Interviewer: The target is the bacterial large ribosomal subunit protein uL22: MSKKAVLKHLRMSPRKVRAVAGAMRSNKVGAALDYLTFSKRSAAEPLRKLLKSAIMNASQEKGVDVDNLYVKELRVDVGPTMKRMLHRAKGSATTILKRTSHITIVLGEKA

The starting minibinder is: NEEDEEELEKLKDELDDLYDKYWDIVEEREENGEPDEQTPEMIKILDAIVRVRKAISAIEEANQ

Predicted structure:
């Protein structure tokens, strides 16, 4: 049974997500939730929601003790990039980008 | 060059933040039904984007 949750097409760049994700890896889910709750980083909220989803998914198995769950894997993949070309004075053009991310959280259980 | 690599990382992070700021304004204006035009705040962000892109290019050219 997979103890995971996936979030695709998050409208946040992988750089921003990875900055927060690094602090979560290998931590028990309680510690990771506390970190995300008190973090002021913009990526903390979607990661917190996704972690809660992974915990809920894991909790559907009999005998799972949430206190023994930890973040086994946290993968941040590049999603589609949106582009908009804007015209500036003097005839020049500037492209602005909106990067997206795909996030996978897999929980493990300490023996 | 180690100092240049650190500066590139800072500039790329700053550029991502500027892109996000611009898109946030665009999305907010679309939700509010406002015209698709560049406000003074949006123009300041675009100017900053251009400046940061130029700084990145200058470092990359200096390194090959």
């Amino acid at each position: 049974m997979s103890k995971k949750a996936v979030l695709k097409h998050l409208r946040m760049s992988p750089r921003k997500v990875r900055a927060v994700a690094g602090a979560m890896r290998s931590n028990k889910v309680g510690a990771a939730l506390d970190y995300l709750t008190f973090s002021k980083r913009s990526a903390a909220e979607p990661l917190r929601k996704l972690l809660k989803s992974a915990i809920m998914n894991a909790s559907q198995e009999k005998g799972v003790d949430v206190d023994n769950l930890y973040v086994k894997e946290l993968r941040v993949d590049v999603g589609p990039t949106m582009k908009r070309m804007l015209h500036r004075a003097k005839g020049s053009a500037t492209t602005i980008l909106k990067r997206t991310s795909h996030i996978t959280i897999v929980l493990g259980e300490k023996a | 060059n180690e100092e240049d690599e650190e500066e590139l990382e800072k500039l790329k992070d700053e550029l991502d933040d500027l892109y996000d700021k611009y898109w946030d304004i665009v999305e907010e204006r679309e939700e509010n039904g406002e015209p698709d035009e560049q406000t003074p705040e949006m123009i300041k962000i675009l100017d900053a984007i251009v400046r940061v892109r130029k700084a990145i290019s200058a470092i990359e050219e200096a390194n090959q």

Designer: All structures and binding effects discussed here are computed predictions, not experimental findings.

Interviewer: With glutamine in place of the binder's Asp13, tyrosine in place of Trp23 and serine in place of Arg53, is the complex more or less stable?

Designer: Less stable, as predicted. Asp13 pairs with target Arg15, Trp23 lies against target Met82, Arg84 and Ile96 through Lys98, and Arg53 hydrogen-bonds to the target's Thr95 backbone. The variant cannot be placed reliably, so the cause stays open.

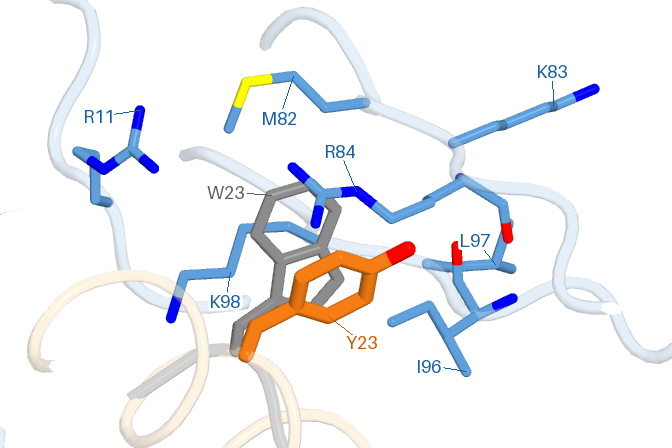
Tyrosine (orange) in place of Trp23 (gray), laid onto the earlier pose, with target residues including Arg84, Ile96 and Leu97 in blue. Only one of the repeated predictions is pictured each time, with dashes for its possible hydrogen bonds; the discussion ignores those that don't recur across predictions.

Interviewer: Judge tyrosine in place of Trp23 with leucine in place of Arg53: does binding drop?

Designer: Yes, predicted binding drops, again without a dependable pose. Leucine cannot supply arginine's hydrogen bond, and tyrosine may miss the one tryptophan makes to the target's Leu97 backbone.

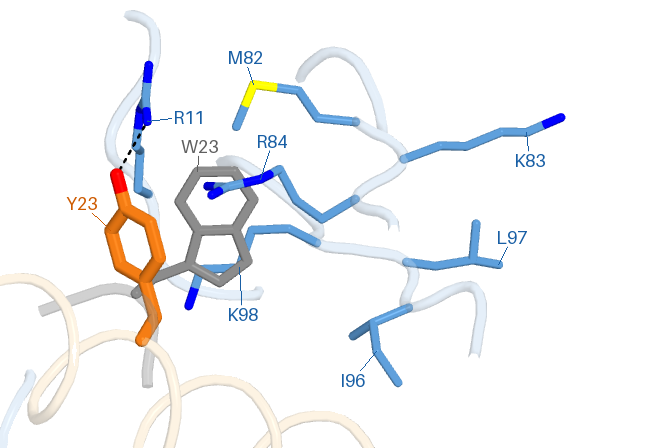
Tyrosine in place of Trp23, beside target Met82, Arg84 and Leu97.

Interviewer: Quick check on methionine in place of Asp17: gain, loss, or wash?

Designer: A predicted gain, making this the parent sequence for further changes. Position 17 trades a salt bridge with target Lys16 for packing against target Arg15. The binder's Asp24 takes up Lys16, and its Asp20 gives up salt bridges while hydrogen-bonding to target Ser13, so the benefit may lie in the wider rearrangement.

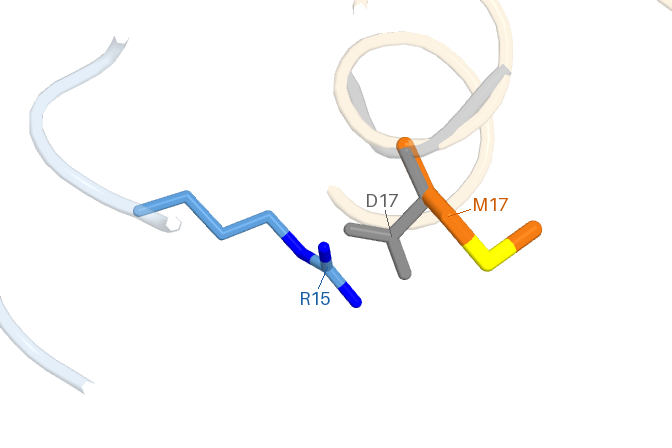
Methionine in place of Asp17 near target Arg15, with the old binder laid onto the new pose.

Interviewer: Tell me if methionine in place of both Tyr19 and Trp23 compromises binding.

Designer: Yes, severely in the prediction, which finds no trustworthy pose. Both rings rest on the target strand around Ile96, and flexible methionines probably cannot replace their broad, flat surfaces.

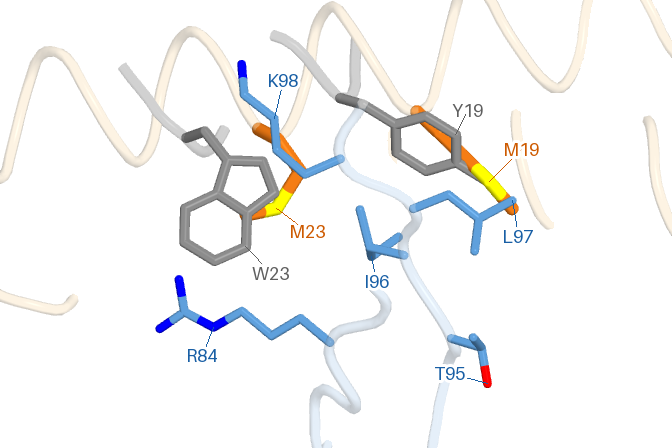
Methionine in place of Tyr19 and Trp23, near target Ile96, Leu97 and Lys98.

Interviewer: Would lysine in place of Arg53 make the complex more or less stable?

Designer: More stable in the model, and it joins the parent sequence. Lysine keeps the hydrogen bonds to target Thr94 and the Thr95 backbone, while the binder's Val50 now meets Thr94. Its smaller tip may allow a closer fit.

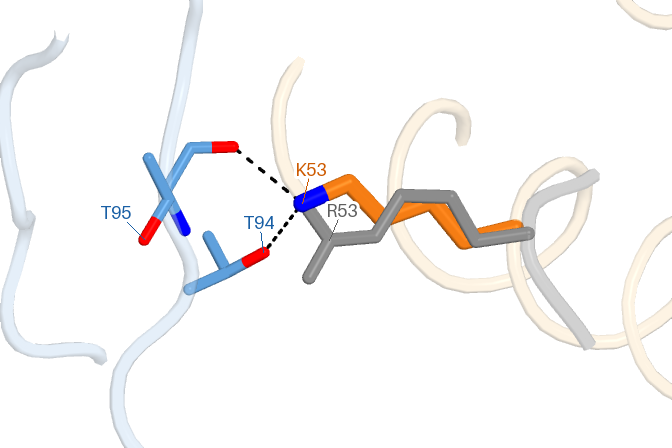
Lysine in place of Arg53, beside target Thr94 and Thr95.

Interviewer: Judge phenylalanine in place of Asp13, asparagine in place of Gln38 and isoleucine in place of Leu46: does binding drop?

Designer: No, it is predicted to hold steady, and the parent sequence stays. Position 13 swaps its salt bridge to target Arg15 for packing, loop position 38 loses its hydrogen bond to the target's His87 backbone, and position 46 still touches target Leu86. Gains and losses may cancel.

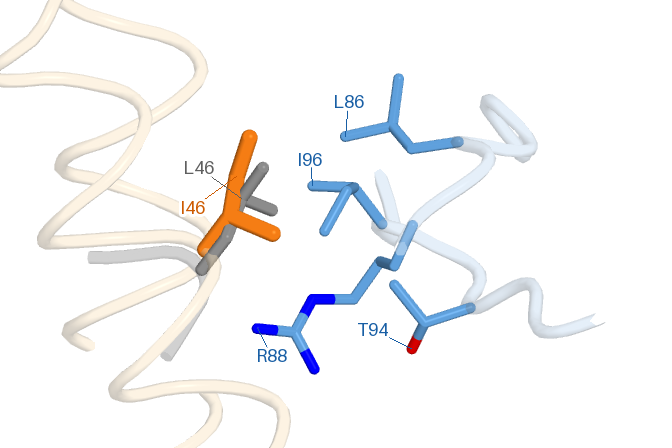
Isoleucine in place of Leu46, near target Leu86 and Ile96.

Interviewer: Methionine in place of Tyr22 and histidine in place of Lys53: gain, loss, or wash?

Designer: A large predicted loss. Methionine retains contact with target Leu86 and Ile96, but histidine loses the hydrogen bonds to target Thr94 and Thr95. It may be too short, though the missing tyrosine ring could also matter.

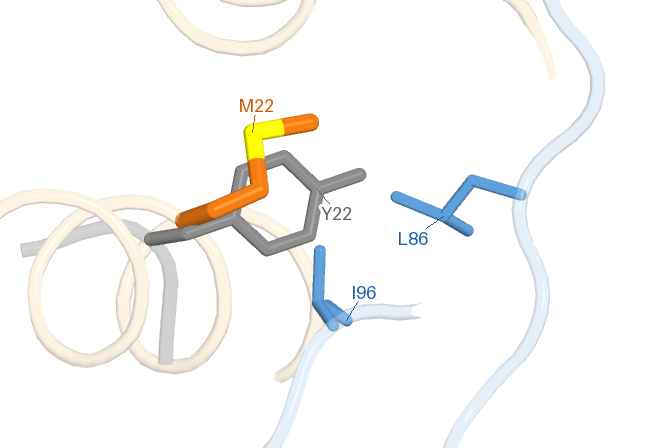
Methionine in place of Tyr22, beside target Leu86 and Ile96.

Interviewer: Does aspartate in place of Met17, with asparagine in place of Gln38, compromise binding?

Designer: Yes, modelled binding suffers greatly. Asp17 gives up the packing on target Arg15 and only grazes target Lys16, while Asn38 loses the bond to the target's His87 backbone. The binder's Asp20 also lets go of target Ser13.

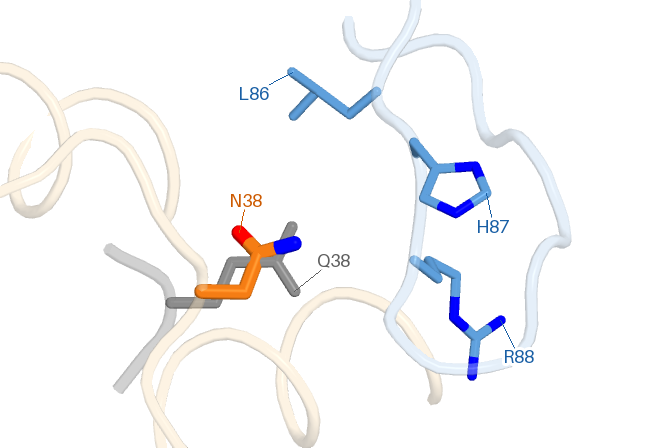
Asparagine in place of Gln38, near target Leu86, His87 and Arg88.

Interviewer: With alanine in place of Gln38, is the complex more or less stable?

Designer: Less stable, by prediction. A methyl group cannot hydrogen-bond to the target's His87 backbone, which suggests that bond helps in this parent sequence. The binder's Val50 also leaves target Thr94.

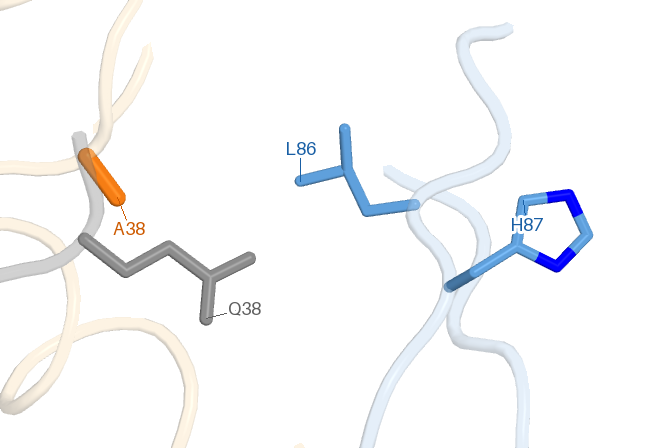
Alanine in place of Gln38, near target Leu86 and His87.

Interviewer: Judge arginine in place of Lys10, phenylalanine in place of Asp13 and aspartate in place of Met17: does binding drop?

Designer: No, predicted binding climbs, and all three enter the parent sequence. Phe13 lies against target Arg15 and Lys16, whose long side chains offer nonpolar surface as well as charge. Asp17 now packs and forms a salt bridge with that lysine, while Arg10 makes no lasting contact. Aspartate's value at 17 may depend on its neighbours, but no change is isolated here.

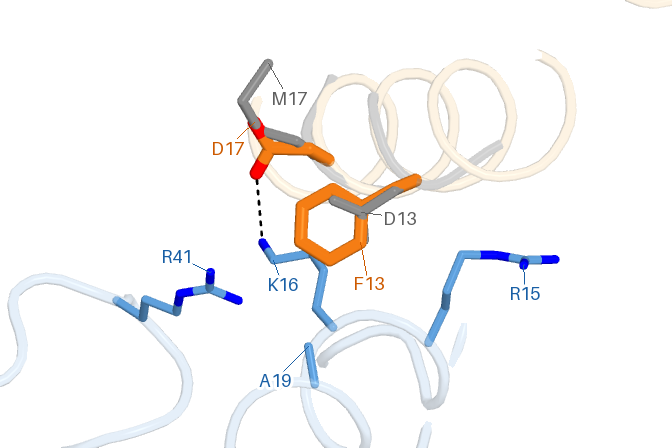
Phenylalanine in place of Asp13 and aspartate in place of Met17 near target Arg15 and Lys16, with the old binder laid onto the new pose.

Interviewer: Quick check on glutamate in place of Asp17: gain, loss, or wash?

Designer: A computed loss. Glutamate still touches target Lys16 but loses the salt bridge, presumably because the extra carbon misplaces the charge.

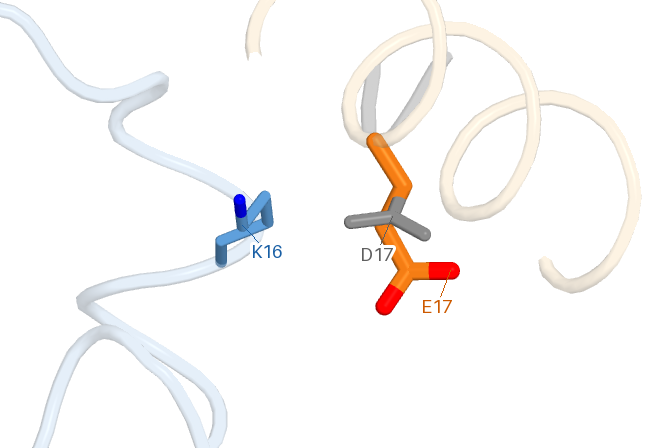
Glutamate in place of Asp17, beside target Lys16.

Interviewer: Tell me if alanine in place of Lys12, phenylalanine in place of Tyr22 and histidine in place of Asp24 compromise binding.

Designer: Yes, predicted binding is far weaker. Alanine removes a like charge near target Arg15, but position 22 loses target Ile96, and position 24 loses its salt bridge with target Arg11. Those losses seem to outweigh any relief from repulsion.

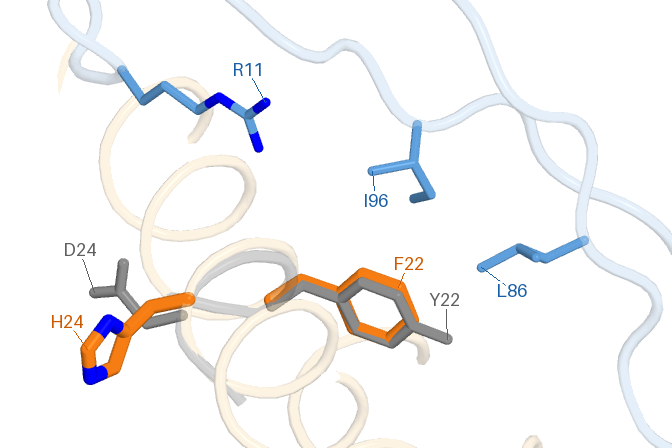
Phenylalanine in place of Tyr22 and histidine in place of Asp24, near target Arg11, Leu86 and Ile96.

Interviewer: With phenylalanine in place of Tyr19, glutamate in place of Asp24 and glutamine in place of Asp47, is the complex more or less stable?

Designer: Much less stable in the model. Phe19 still covers target Ile96 and Leu97, but the salt bridges from position 24 to target Arg11 and from 47 to target Arg88 disappear. Both the length and the charge of these acids probably matter.

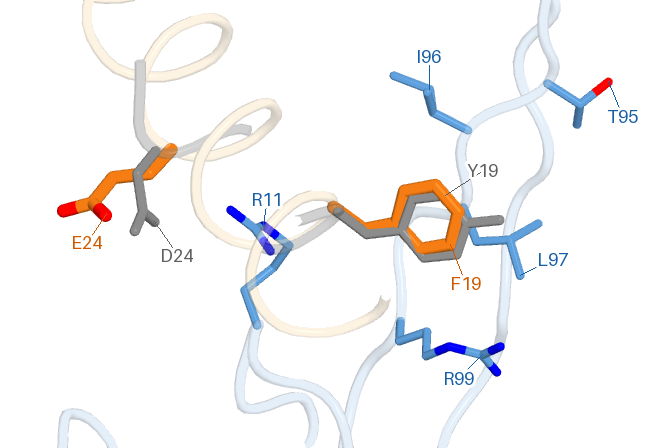
Phenylalanine in place of Tyr19 and glutamate in place of Asp24, near target Arg11, Ile96 and Leu97.

Interviewer: Judge tyrosine in place of Lys12 with glutamine in place of Trp23: does binding drop?

Designer: Yes, it is predicted to drop sharply, with no reliable pose. Trp23 spans target Arg11, Arg84, Ile96 and Lys98, a lot for glutamine to cover. Tyrosine, replacing a lysine beside target Arg15, may contribute too.

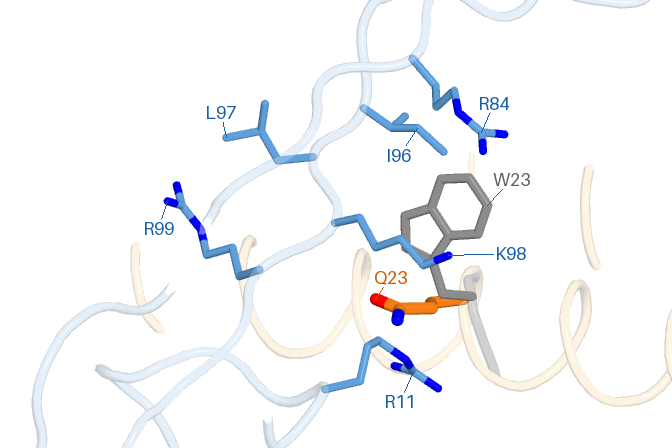
Glutamine in place of Trp23, laid onto the earlier pose near target Arg11, Arg84, Ile96 and Lys98.

Interviewer: Aspartate in place of each of Phe13, Glu27 and Gln38: gain, loss, or wash?

Designer: A heavy predicted loss, and the placement is uncertain. In the parent sequence these residues respectively cover target Arg15 and Lys16, pair with target Arg11, and bond to the target's His87 and Ala89 backbone. Extra negative charge apparently cannot substitute, even on this basic surface.

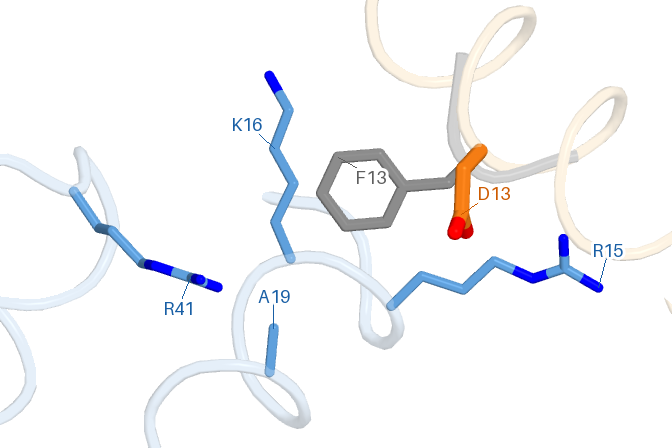
Aspartate in place of Phe13, near target Arg15 and Lys16.

Interviewer: Does isoleucine in place of Leu46, alone, compromise binding?

Designer: No, predicted binding is about the same, and the parent sequence stays. Isoleucine keeps target Leu86 and adds target Arg88, while the binder's Gln38 loses its bond to target His87.

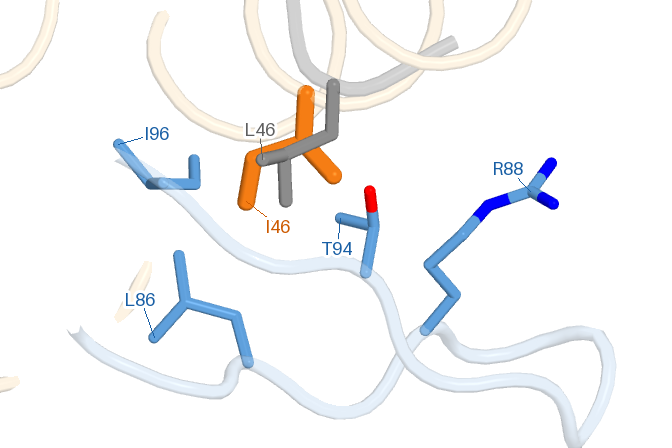
Isoleucine in place of Leu46, beside target Leu86 and Arg88.

Interviewer: With asparagine in place of Gln38 and isoleucine in place of Leu46, is the complex more or less stable?

Designer: More stable, as modelled, and both join the parent sequence. Asn38 gives up the backbone bonds and merely brushes target Leu86. However, Ile46 contacts target Leu86 and Ile96, and the binder's Tyr22 shifts from Leu86 to pack and hydrogen-bond with target Arg84. Since isoleucine alone is neutral, asparagine seems to help indirectly in this setting, perhaps by letting the interface resettle.

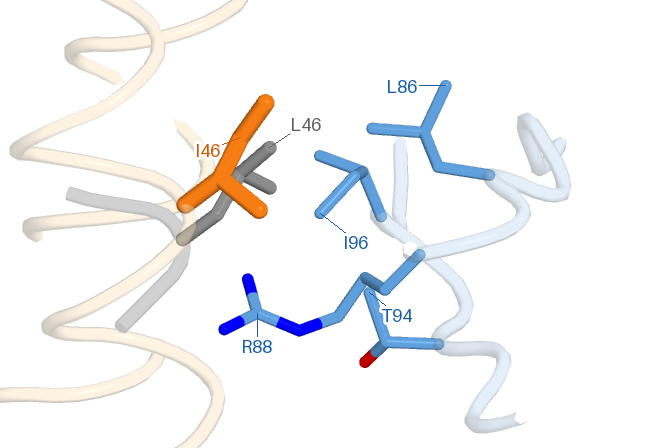
Isoleucine in place of Leu46, with target Leu86, Arg88, Thr94 and Ile96.

Interviewer: Judge tyrosine in place of Lys12, aspartate in place of Phe13 and tryptophan in place of Pro35: does binding drop?

Designer: Yes, computed binding falls steeply. Positions 12 and 13 lose their packing on target Arg15, and the binder's Glu9 loses its salt bridge there. Trp35 reaches target Arg84 from the loop, apparently without making up the difference.

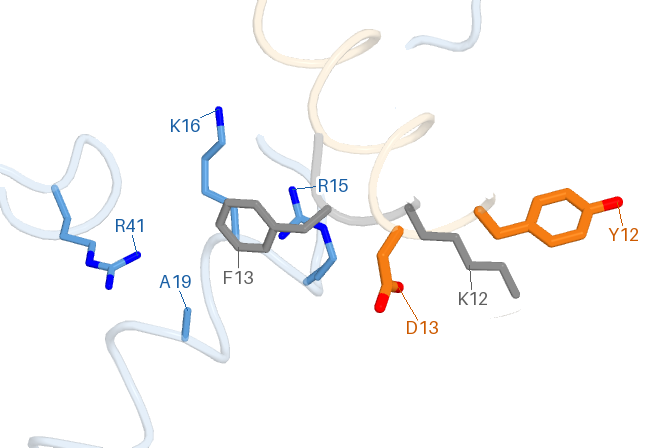
Aspartate in place of Phe13 and tyrosine in place of Lys12, near target Arg15 and Lys16.

Interviewer: Aspartate in place of Phe13 and tyrosine in place of Trp23: gain, loss, or wash?

Designer: A large predicted loss. Asp13 forms a salt bridge with target Arg15 but leaves target Lys16. Tyr23 finds other backbone hydrogen bonds, yet loses the one to target Leu97 and the packing on target Arg11 and Arg84. The new polar contacts seem a poor trade for aromatic surface.

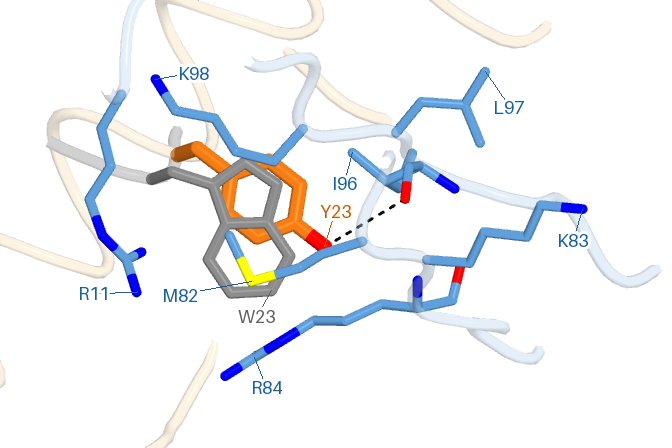
Tyrosine in place of Trp23, near target Arg11, Arg84, Ile96 and Leu97.

Interviewer: Which design comes out best overall?

Designer: The one carrying Arg10, Phe13, Asn38, Ile46 and Lys53, which has a confidently modelled interface and is predicted to bind far better than the start: NEEDEEELERLKFELDDLYDKYWDIVEEREENGEPDENTPEMIKIIDAIVRVKKAISAIEEANQ

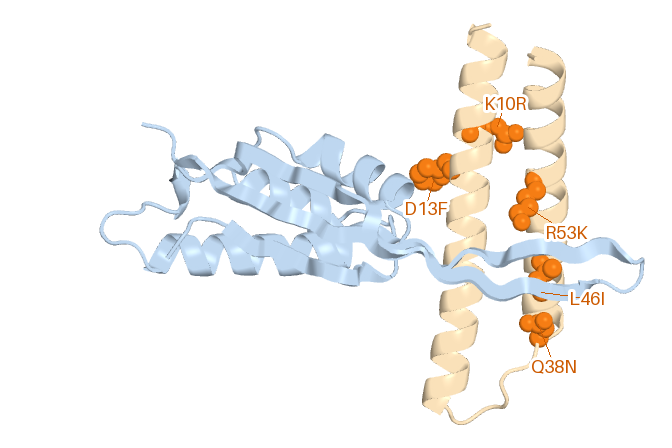
The whole final complex, with the target pale blue, the binder pale orange and side chains that differ from the start as orange spheres.

Interviewer: What does this target want from a binder?

Designer: The predictions favor an aromatic centre surrounded by well-placed acids. On the binder's first helix, Tyr19, Tyr22 and Trp23 cover the target strand around Ile96, with Trp23 also bonding to the Leu97 backbone, and Phe13 rests on target Arg15 and Lys16. The binder's Glu9 and Asp16 pair with target Arg15, Asp17 and Asp20 with target Lys16, Asp24 and Glu27 with target Arg11, Asp36 with target Arg84, and Asp47 with target Arg88.

On the second helix, they favor nonpolar side chains at 46, 49 and 50, and lysine at 53 reaching target Thr94 and Thr95. Loop position 38 depends on context, with asparagine favored alongside the other final changes. They argue against lengthening Asp17 and, on evidence from combined changes, against replacing Trp23, disturbing Asp24, Asp47 or Lys53, or trading Phe13 for more negative charge.